Mutational Analysis of a Minibinder Interface

The target was a twin-arginine translocation signal domain-containing protein from Natronomonas.

Target sequence: MRRREFIVGSGTAATAALAGCLGDDVDHRAAFRDDVESRGVTLDALALDSGVVSVEYDSDSVGDDLGAVAVAFADRVGEGWTVEKLDSIAYADRTLTWYADAAWASAYVSGDIDASEYGRRINETLAPAVVVGDD

Starting binder sequence: DPLSFSEETEFAIERNALRSAIREGKSKDEIRELLDRMMRVNARYEGRYRRDPRFREILEEVYRALA

Computed backbone of the complex, before any changes:
Amino acid sequence: MRRREFIVGSGTAATAALAGCLGDDVDHRAAFRDDVESRGVTLDALALDSGVVSVEYDSDSVGDDLGAVAVAFADRVGEGWTVEKLDSIAYADRTLTWYADAAWASAYVSGDIDASEYGRRINETLAPAVVVGDD
Amino acid sequence: DPLSFSEETEFAIERNALRSAIREGKSKDEIRELLDRMMRVNARYEGRYRRDPRFREILEEVYRALA
Repeated sequence: MRRREFIVGSGTAATAALAGCLGDDVDHRAAFRDDVESRGVTLDALALDSGVVSVEYDSDSVGDDLGAVAVAFADRVGEGWTVEKLDSIAYADRTLTWYADAAWASAYVSGDIDASEYGRRINETLAPAVVVGDD
Repeated sequence: DPLSFSEETEFAIERNALRSAIREGKSKDEIRELLDRMMRVNARYEGRYRRDPRFREILEEVYRALA
């Protein structure tokens, strides 16, 4: 039984046609936001451009929030989100940046690397937000 | 004493992996395996996760899911 069939005649057919089927047509960007926020991290910004997912959030516990965002990202990659990278800005006592390659997330969800190795790779990218300069 | 940044990150990933498994309806065996992994990491850190209230929180979530 498809509720969407009742809407077609009023110009909402595009909504029904654009609505994903269960499971296979998940709106990964929306699912990612919902997942991250369900884990206690409120996103100030979320963007997707050229395969790069960019997030910004306020953080009281950098490691704890990083873990939540990193796992949410890996879960979406494991569900078939075709993205290349997650870039993140965490507004803590000082502003920090970090990133995760989608290949790391893929290796993690497939079991090729474990949580320690996934976290280690991400932790190596952790840096203070810096003024780009030649100094 | 508080967890180091590396320990906190790994602990957070382990906890979030368990929550993902529960939300996704993974089998009880899969959830137990993830719990065992977290417990091995806790043992490697000489039980330091156990002192964090988030450890009890995740255990309660897991035990409810395994009931």

All structures were predicted, and every binding outcome was computed from them rather than measured.

1. The first trial made N16->K in helix 1 of the binder, where the asparagine hydrogen-bonded to target R39 and lay against A68 and V71. The mutation was predicted to be strongly deleterious, and no reliable complex emerged. Lysine probably fitted this site poorly, being longer and bringing a positive charge near R39.

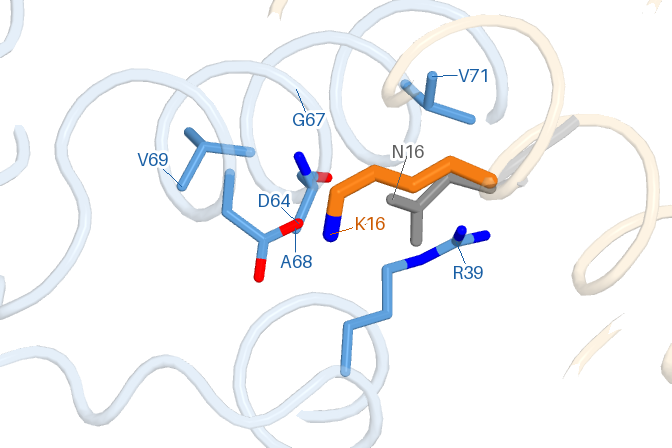
N16->K superposed on the earlier pose near target R39, A68 and V71, with the old side chain gray, the new one orange and target residues blue. Here and below, any dashes link polar atoms that lie close in one sampled model; the text follows the consensus of the predictions, so the two can differ.

2. F5->Y/T9->H altered two helix 1 residues that touched target N123, with F5 also reaching V62, G63 and L126. The modelled interface deteriorated sharply, leaving the binder's placement uncertain. Either the added hydroxyl or the larger histidine may have been hard to accommodate.

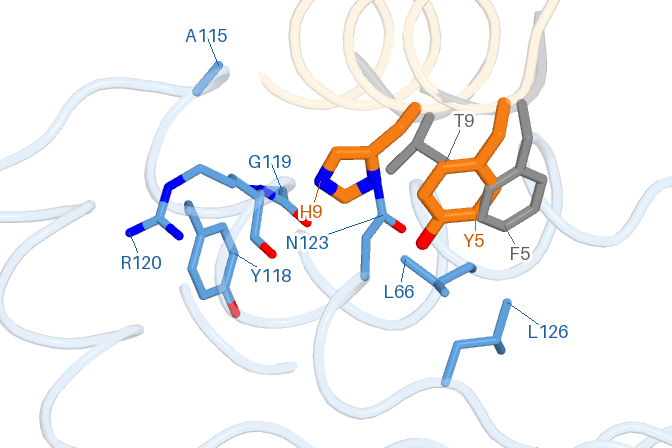
F5->Y/T9->H superposed on the earlier pose near target Y118, N123 and L126.

3. R23->K replaced a helix 1 arginine that formed a salt bridge with target D35 and a hydrogen bond with S38. It was predicted to impair binding. Lysine only grazed D35 and lost the S38 bond, suggesting that arginine's reach and hydrogen-bonding geometry mattered beyond its charge.

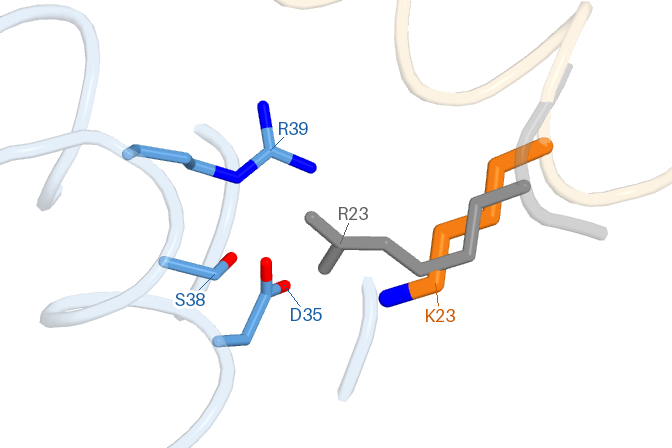
R23->K beside target D35, S38 and R39.

4. Binder R15, in helix 1, formed a salt bridge with target D64 before the mutation R15->I. The change was predicted to be highly deleterious and gave no trustworthy pose. Isoleucine cannot pair with a carboxylate, which likely explained the loss.

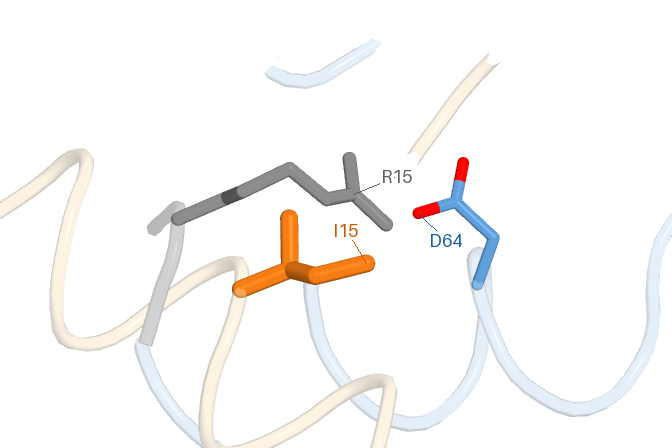
R15->I beside target D64.

5. A17->V/R44->M changed a helix 1 alanine that brushed target V71 and Y108, and a helix 2 arginine that brushed target S116. Predicted binding was severely impaired, with no dependable placement. Valine may have crowded the interface, although the loss of arginine could equally have been responsible.

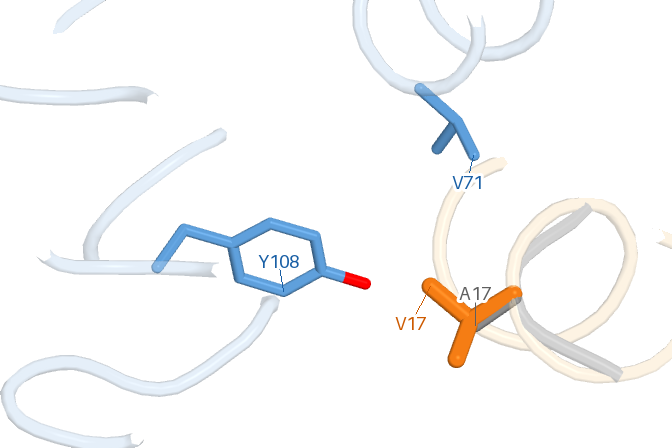
A17->V superposed on the earlier pose near target V71 and Y108.

6. R19->L replaced a helix 1 arginine in marginal contact with target R39. The modelled interface improved, and this variant became the running best. Leucine still only skimmed R39, but binder I13 gained packing with target Y118, and binder R23 a hydrogen bond to the target's S38 backbone. Removing a positive charge near R39 plausibly let the helix settle.

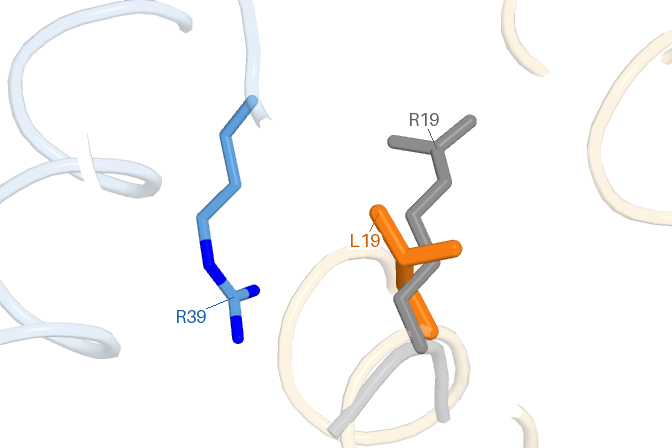
R19->L beside target R39.

7. E8->V/S20->A removed two polar side chains from helix 1. E8 had hydrogen-bonded to target S61 and the D64 backbone, and S20 to target R39 and D75. The pair was predicted to be strongly deleterious, and the binder could not be placed reliably. Neither new side chain can hydrogen-bond, a likely cause, though this trial did not separate their effects.

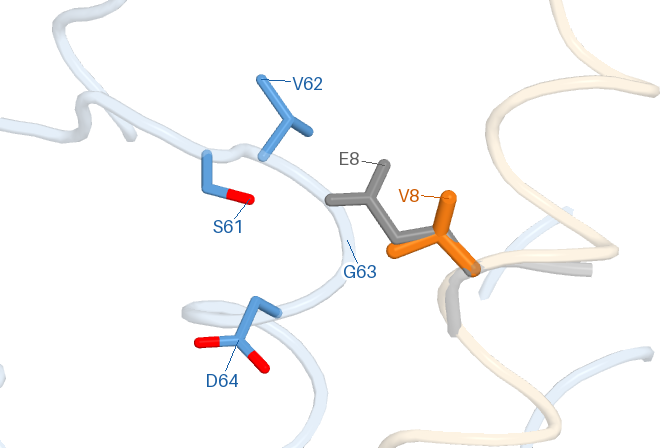
E8->V superposed on the earlier pose near target S61, G63 and D64.

8. F5->I exchanged the helix 1 ring resting on target V62 and L126 for a branched aliphatic group. It was predicted to be neutral and was not retained. Isoleucine kept both contacts, so aromaticity appeared unnecessary here, although binder E8 lost its hydrogen bond to target S61.

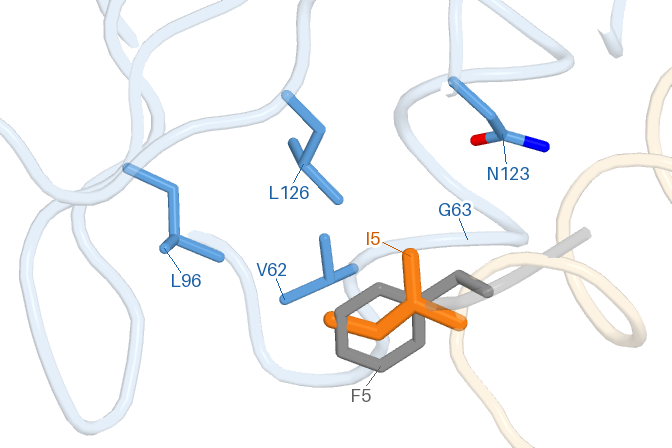
F5->I beside target V62 and L126.

9. E46->G altered a binder loop residue with no persistent target contact. Predicted to be beneficial, it entered the running best. Glycine made no steady contact either, so the contacts did not explain the gain. Greater backbone freedom in the loop was one possibility.

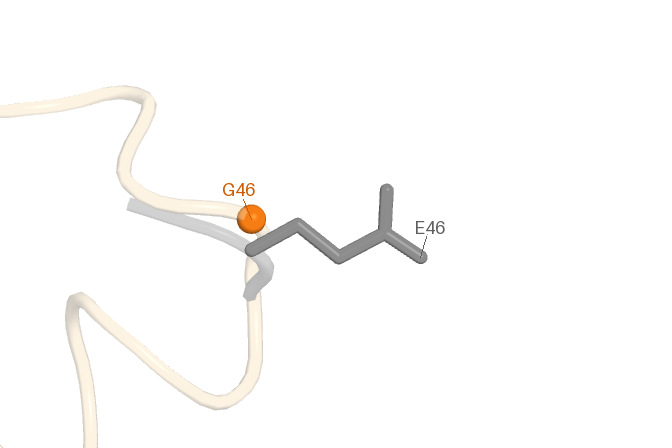
E46->G, with no target residue close enough to show.

10. A12->F enlarged a helix 1 residue that sat against target D64. The modelled interface deteriorated greatly, and no credible pose remained. A space suited to a methyl group probably could not hold a phenyl ring.

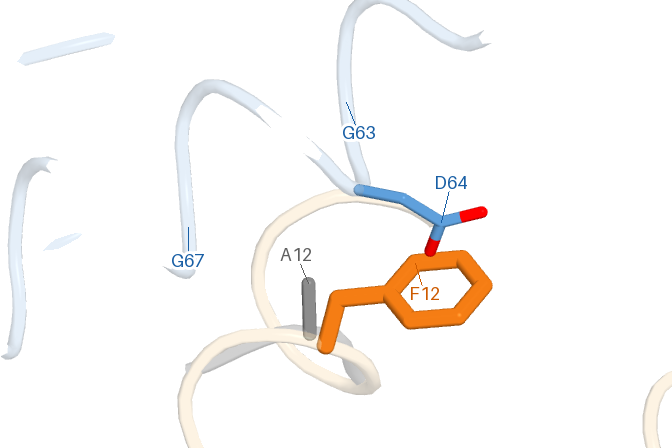
A12->F superposed on the earlier pose near target G63, D64 and G67.

11. L35->F/M38->F put two aromatic rings into helix 2, at positions lacking steady target contact. Together they were predicted to impair binding severely, leaving the complex unresolved. The added bulk may have disturbed the binder's own packing, but neither mutation could be singled out.

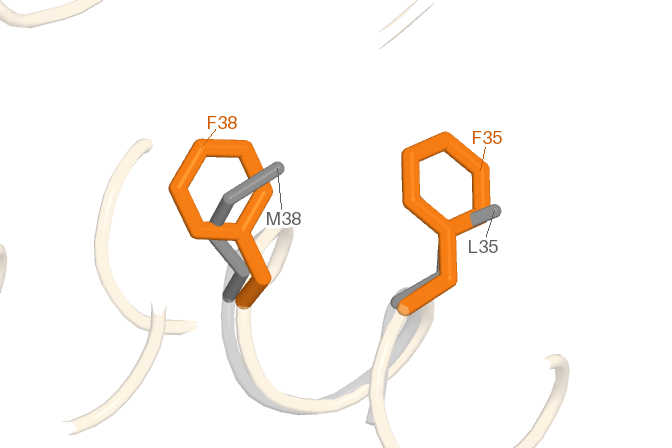
L35->F/M38->F superposed on the earlier pose, with no target residue close enough to show.

12. F5->I/F11->I replaced two helix 1 phenylalanines, the first touching target V62 and L126 and the second lacking a stable target partner. The combination was predicted to improve binding, and both were carried forward. I5 kept those contacts and I11 made no steady ones, while binder E8 and N16 gained packing with target D64 and R39, respectively. Since F5->I alone had been neutral in an earlier background, the gain probably arose indirectly from F11->I or from the pairing.

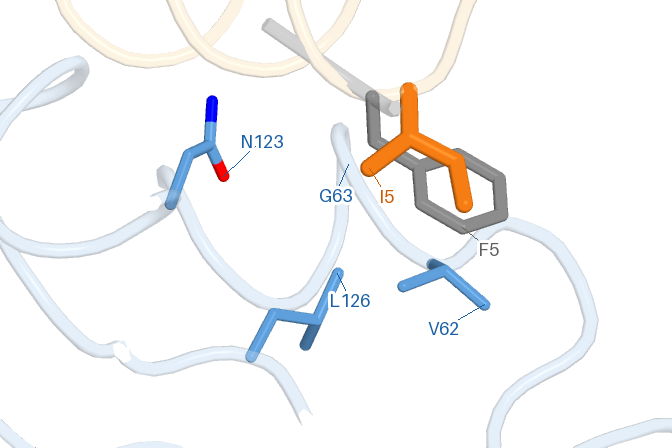
F5->I near target V62, G63, N123 and L126.

13. E8->Y replaced the helix 1 glutamate that now hydrogen-bonded to target S61 and the G63 backbone while lying against G63 and D64. A large deterioration of the modelled interface followed. Tyrosine retained only the packing with G63, suggesting that its ring could not substitute for the carboxylate's hydrogen bonds.

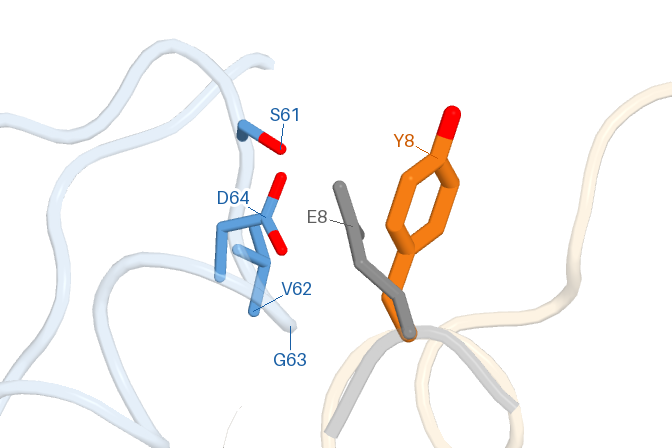
E8->Y beside target S61, G63 and D64.

14. A12->I placed a branched side chain where the helix 1 alanine met target D64. It was predicted to be highly deleterious, with no convincing bound arrangement. Taken with the phenylalanine result, this pointed to a tight size limit.

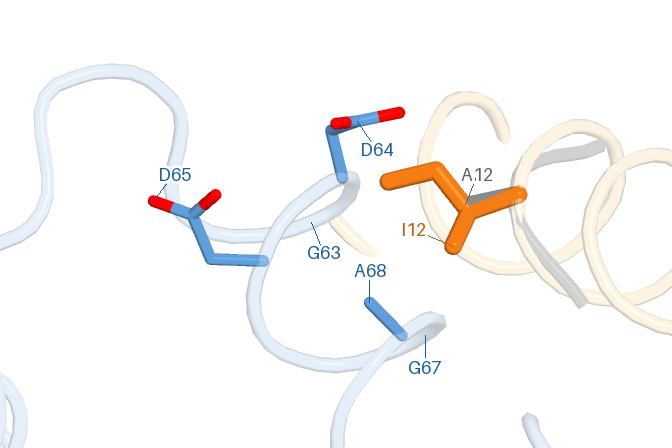
A12->I superposed on the earlier pose near target D64, G67 and A68.

15. S20->Y enlarged the helix 1 serine that bridged target R39 and D75 through hydrogen bonds. Predicted binding was greatly impaired. Tyrosine lay against D75 and hydrogen-bonded to target E79 instead, while binder N16 lost its backbone hydrogen bond with R39 and binder R23 its bonds to target S38. The ring probably displaced this end of the helix.

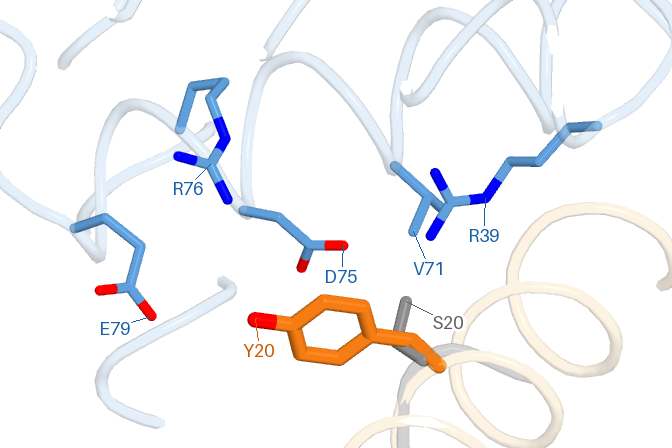
S20->Y beside target R39, D75 and E79.

16. S20->A simply removed the hydroxyl through which the same serine engaged target R39 and D75. The modelled interface again deteriorated sharply. Alanine scarcely reached either residue, and the backbone hydrogen bonds linking binder N16 to target R39 and binder R23 to target S38 disappeared. The small hydroxyl side chain thus appeared to anchor a wider network, and its loss could have accounted for trial 7.

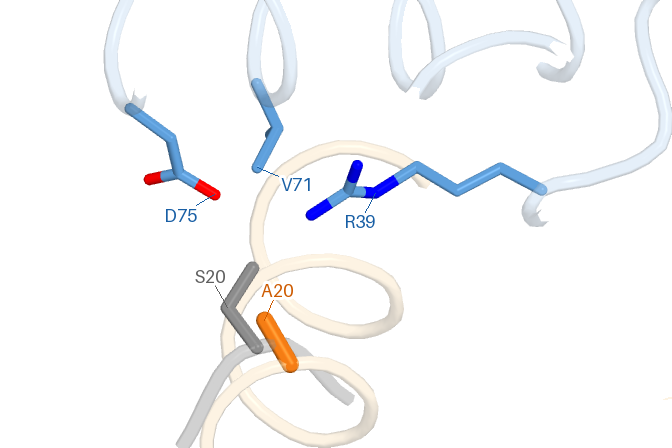
S20->A beside target R39, V71 and D75.

17. A17->P substituted the helix 1 alanine lying in light contact with target V71 and Y108. The mutation was predicted to be strongly deleterious and yielded no reliable pose. Proline lacks a backbone amide hydrogen and probably distorted the main binding helix.

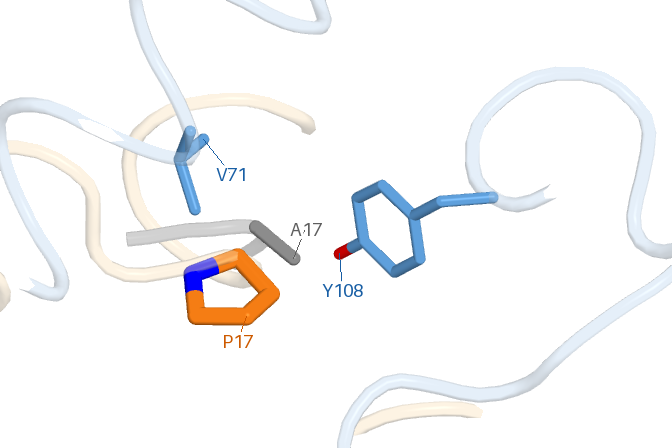
A17->P superposed on the earlier pose near target V71 and Y108.

18. M38->F changed only the helix 2 methionine, which had no lasting target contact. It was predicted to be beneficial and joined the running best. F38 likewise stayed off the target, but binder loop residue Y49 now packed against and hydrogen-bonded to target D64, even as binder E8 brought a like charge near D64. Internal repacking may have repositioned the loop. This implicated L35->F or the paired rings in trial 11, although the background had since changed.

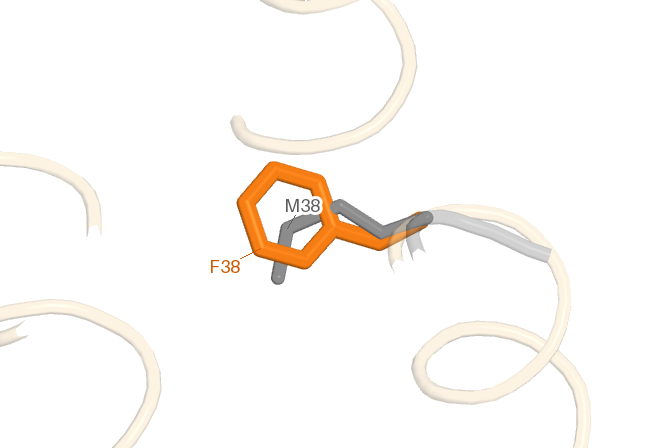
M38->F, with no target residue close enough to show.

The best design overall carried F5->I/F11->I/R19->L/M38->F/E46->G, and its confidently modelled interface was greatly improved over the start.

Final binder sequence: DPLSISEETEIAIERNALLSAIREGKSKDEIRELLDRFMRVNARYGGRYRRDPRFREILEEVYRALA

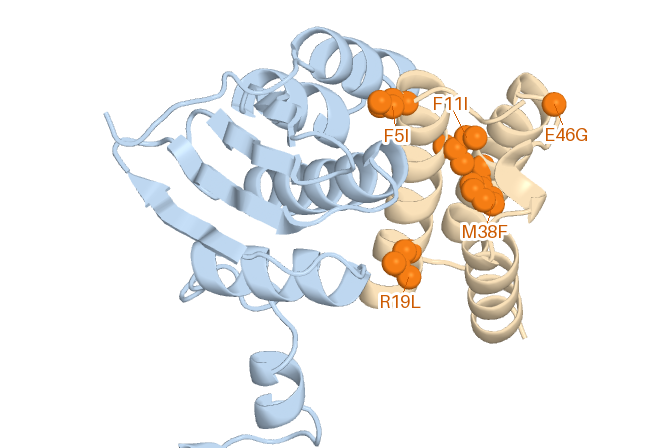
The final complex, with the target pale blue, the binder pale orange and side chains differing from the start as orange spheres.

The predictions favored a binder whose first helix carried a precise set of polar contacts: glutamate at position 8 for target S61 and G63, arginine at 15 for D64, asparagine at 16 for R39, serine at 20 for R39 and D75, and arginine at 23 for S38. They also favored a small alanine at 12, and accepted either phenylalanine or isoleucine at 5 against target V62 and L126. Binder I13, never mutated, covered the hydrophobic patch of target V71, Y108, A115 and Y118.

The predicted gains involved positions with little or no target contact: an uncharged leucine at 19 near target R39, glycine at 46, phenylalanine at 38 and isoleucine at 11, the last tested only alongside I5. By these predictions, the changes to avoid were bulk at 12, proline at 17, lysine at 16 or 23, and replacements that sacrificed the polar contacts at 8, 15 or 20.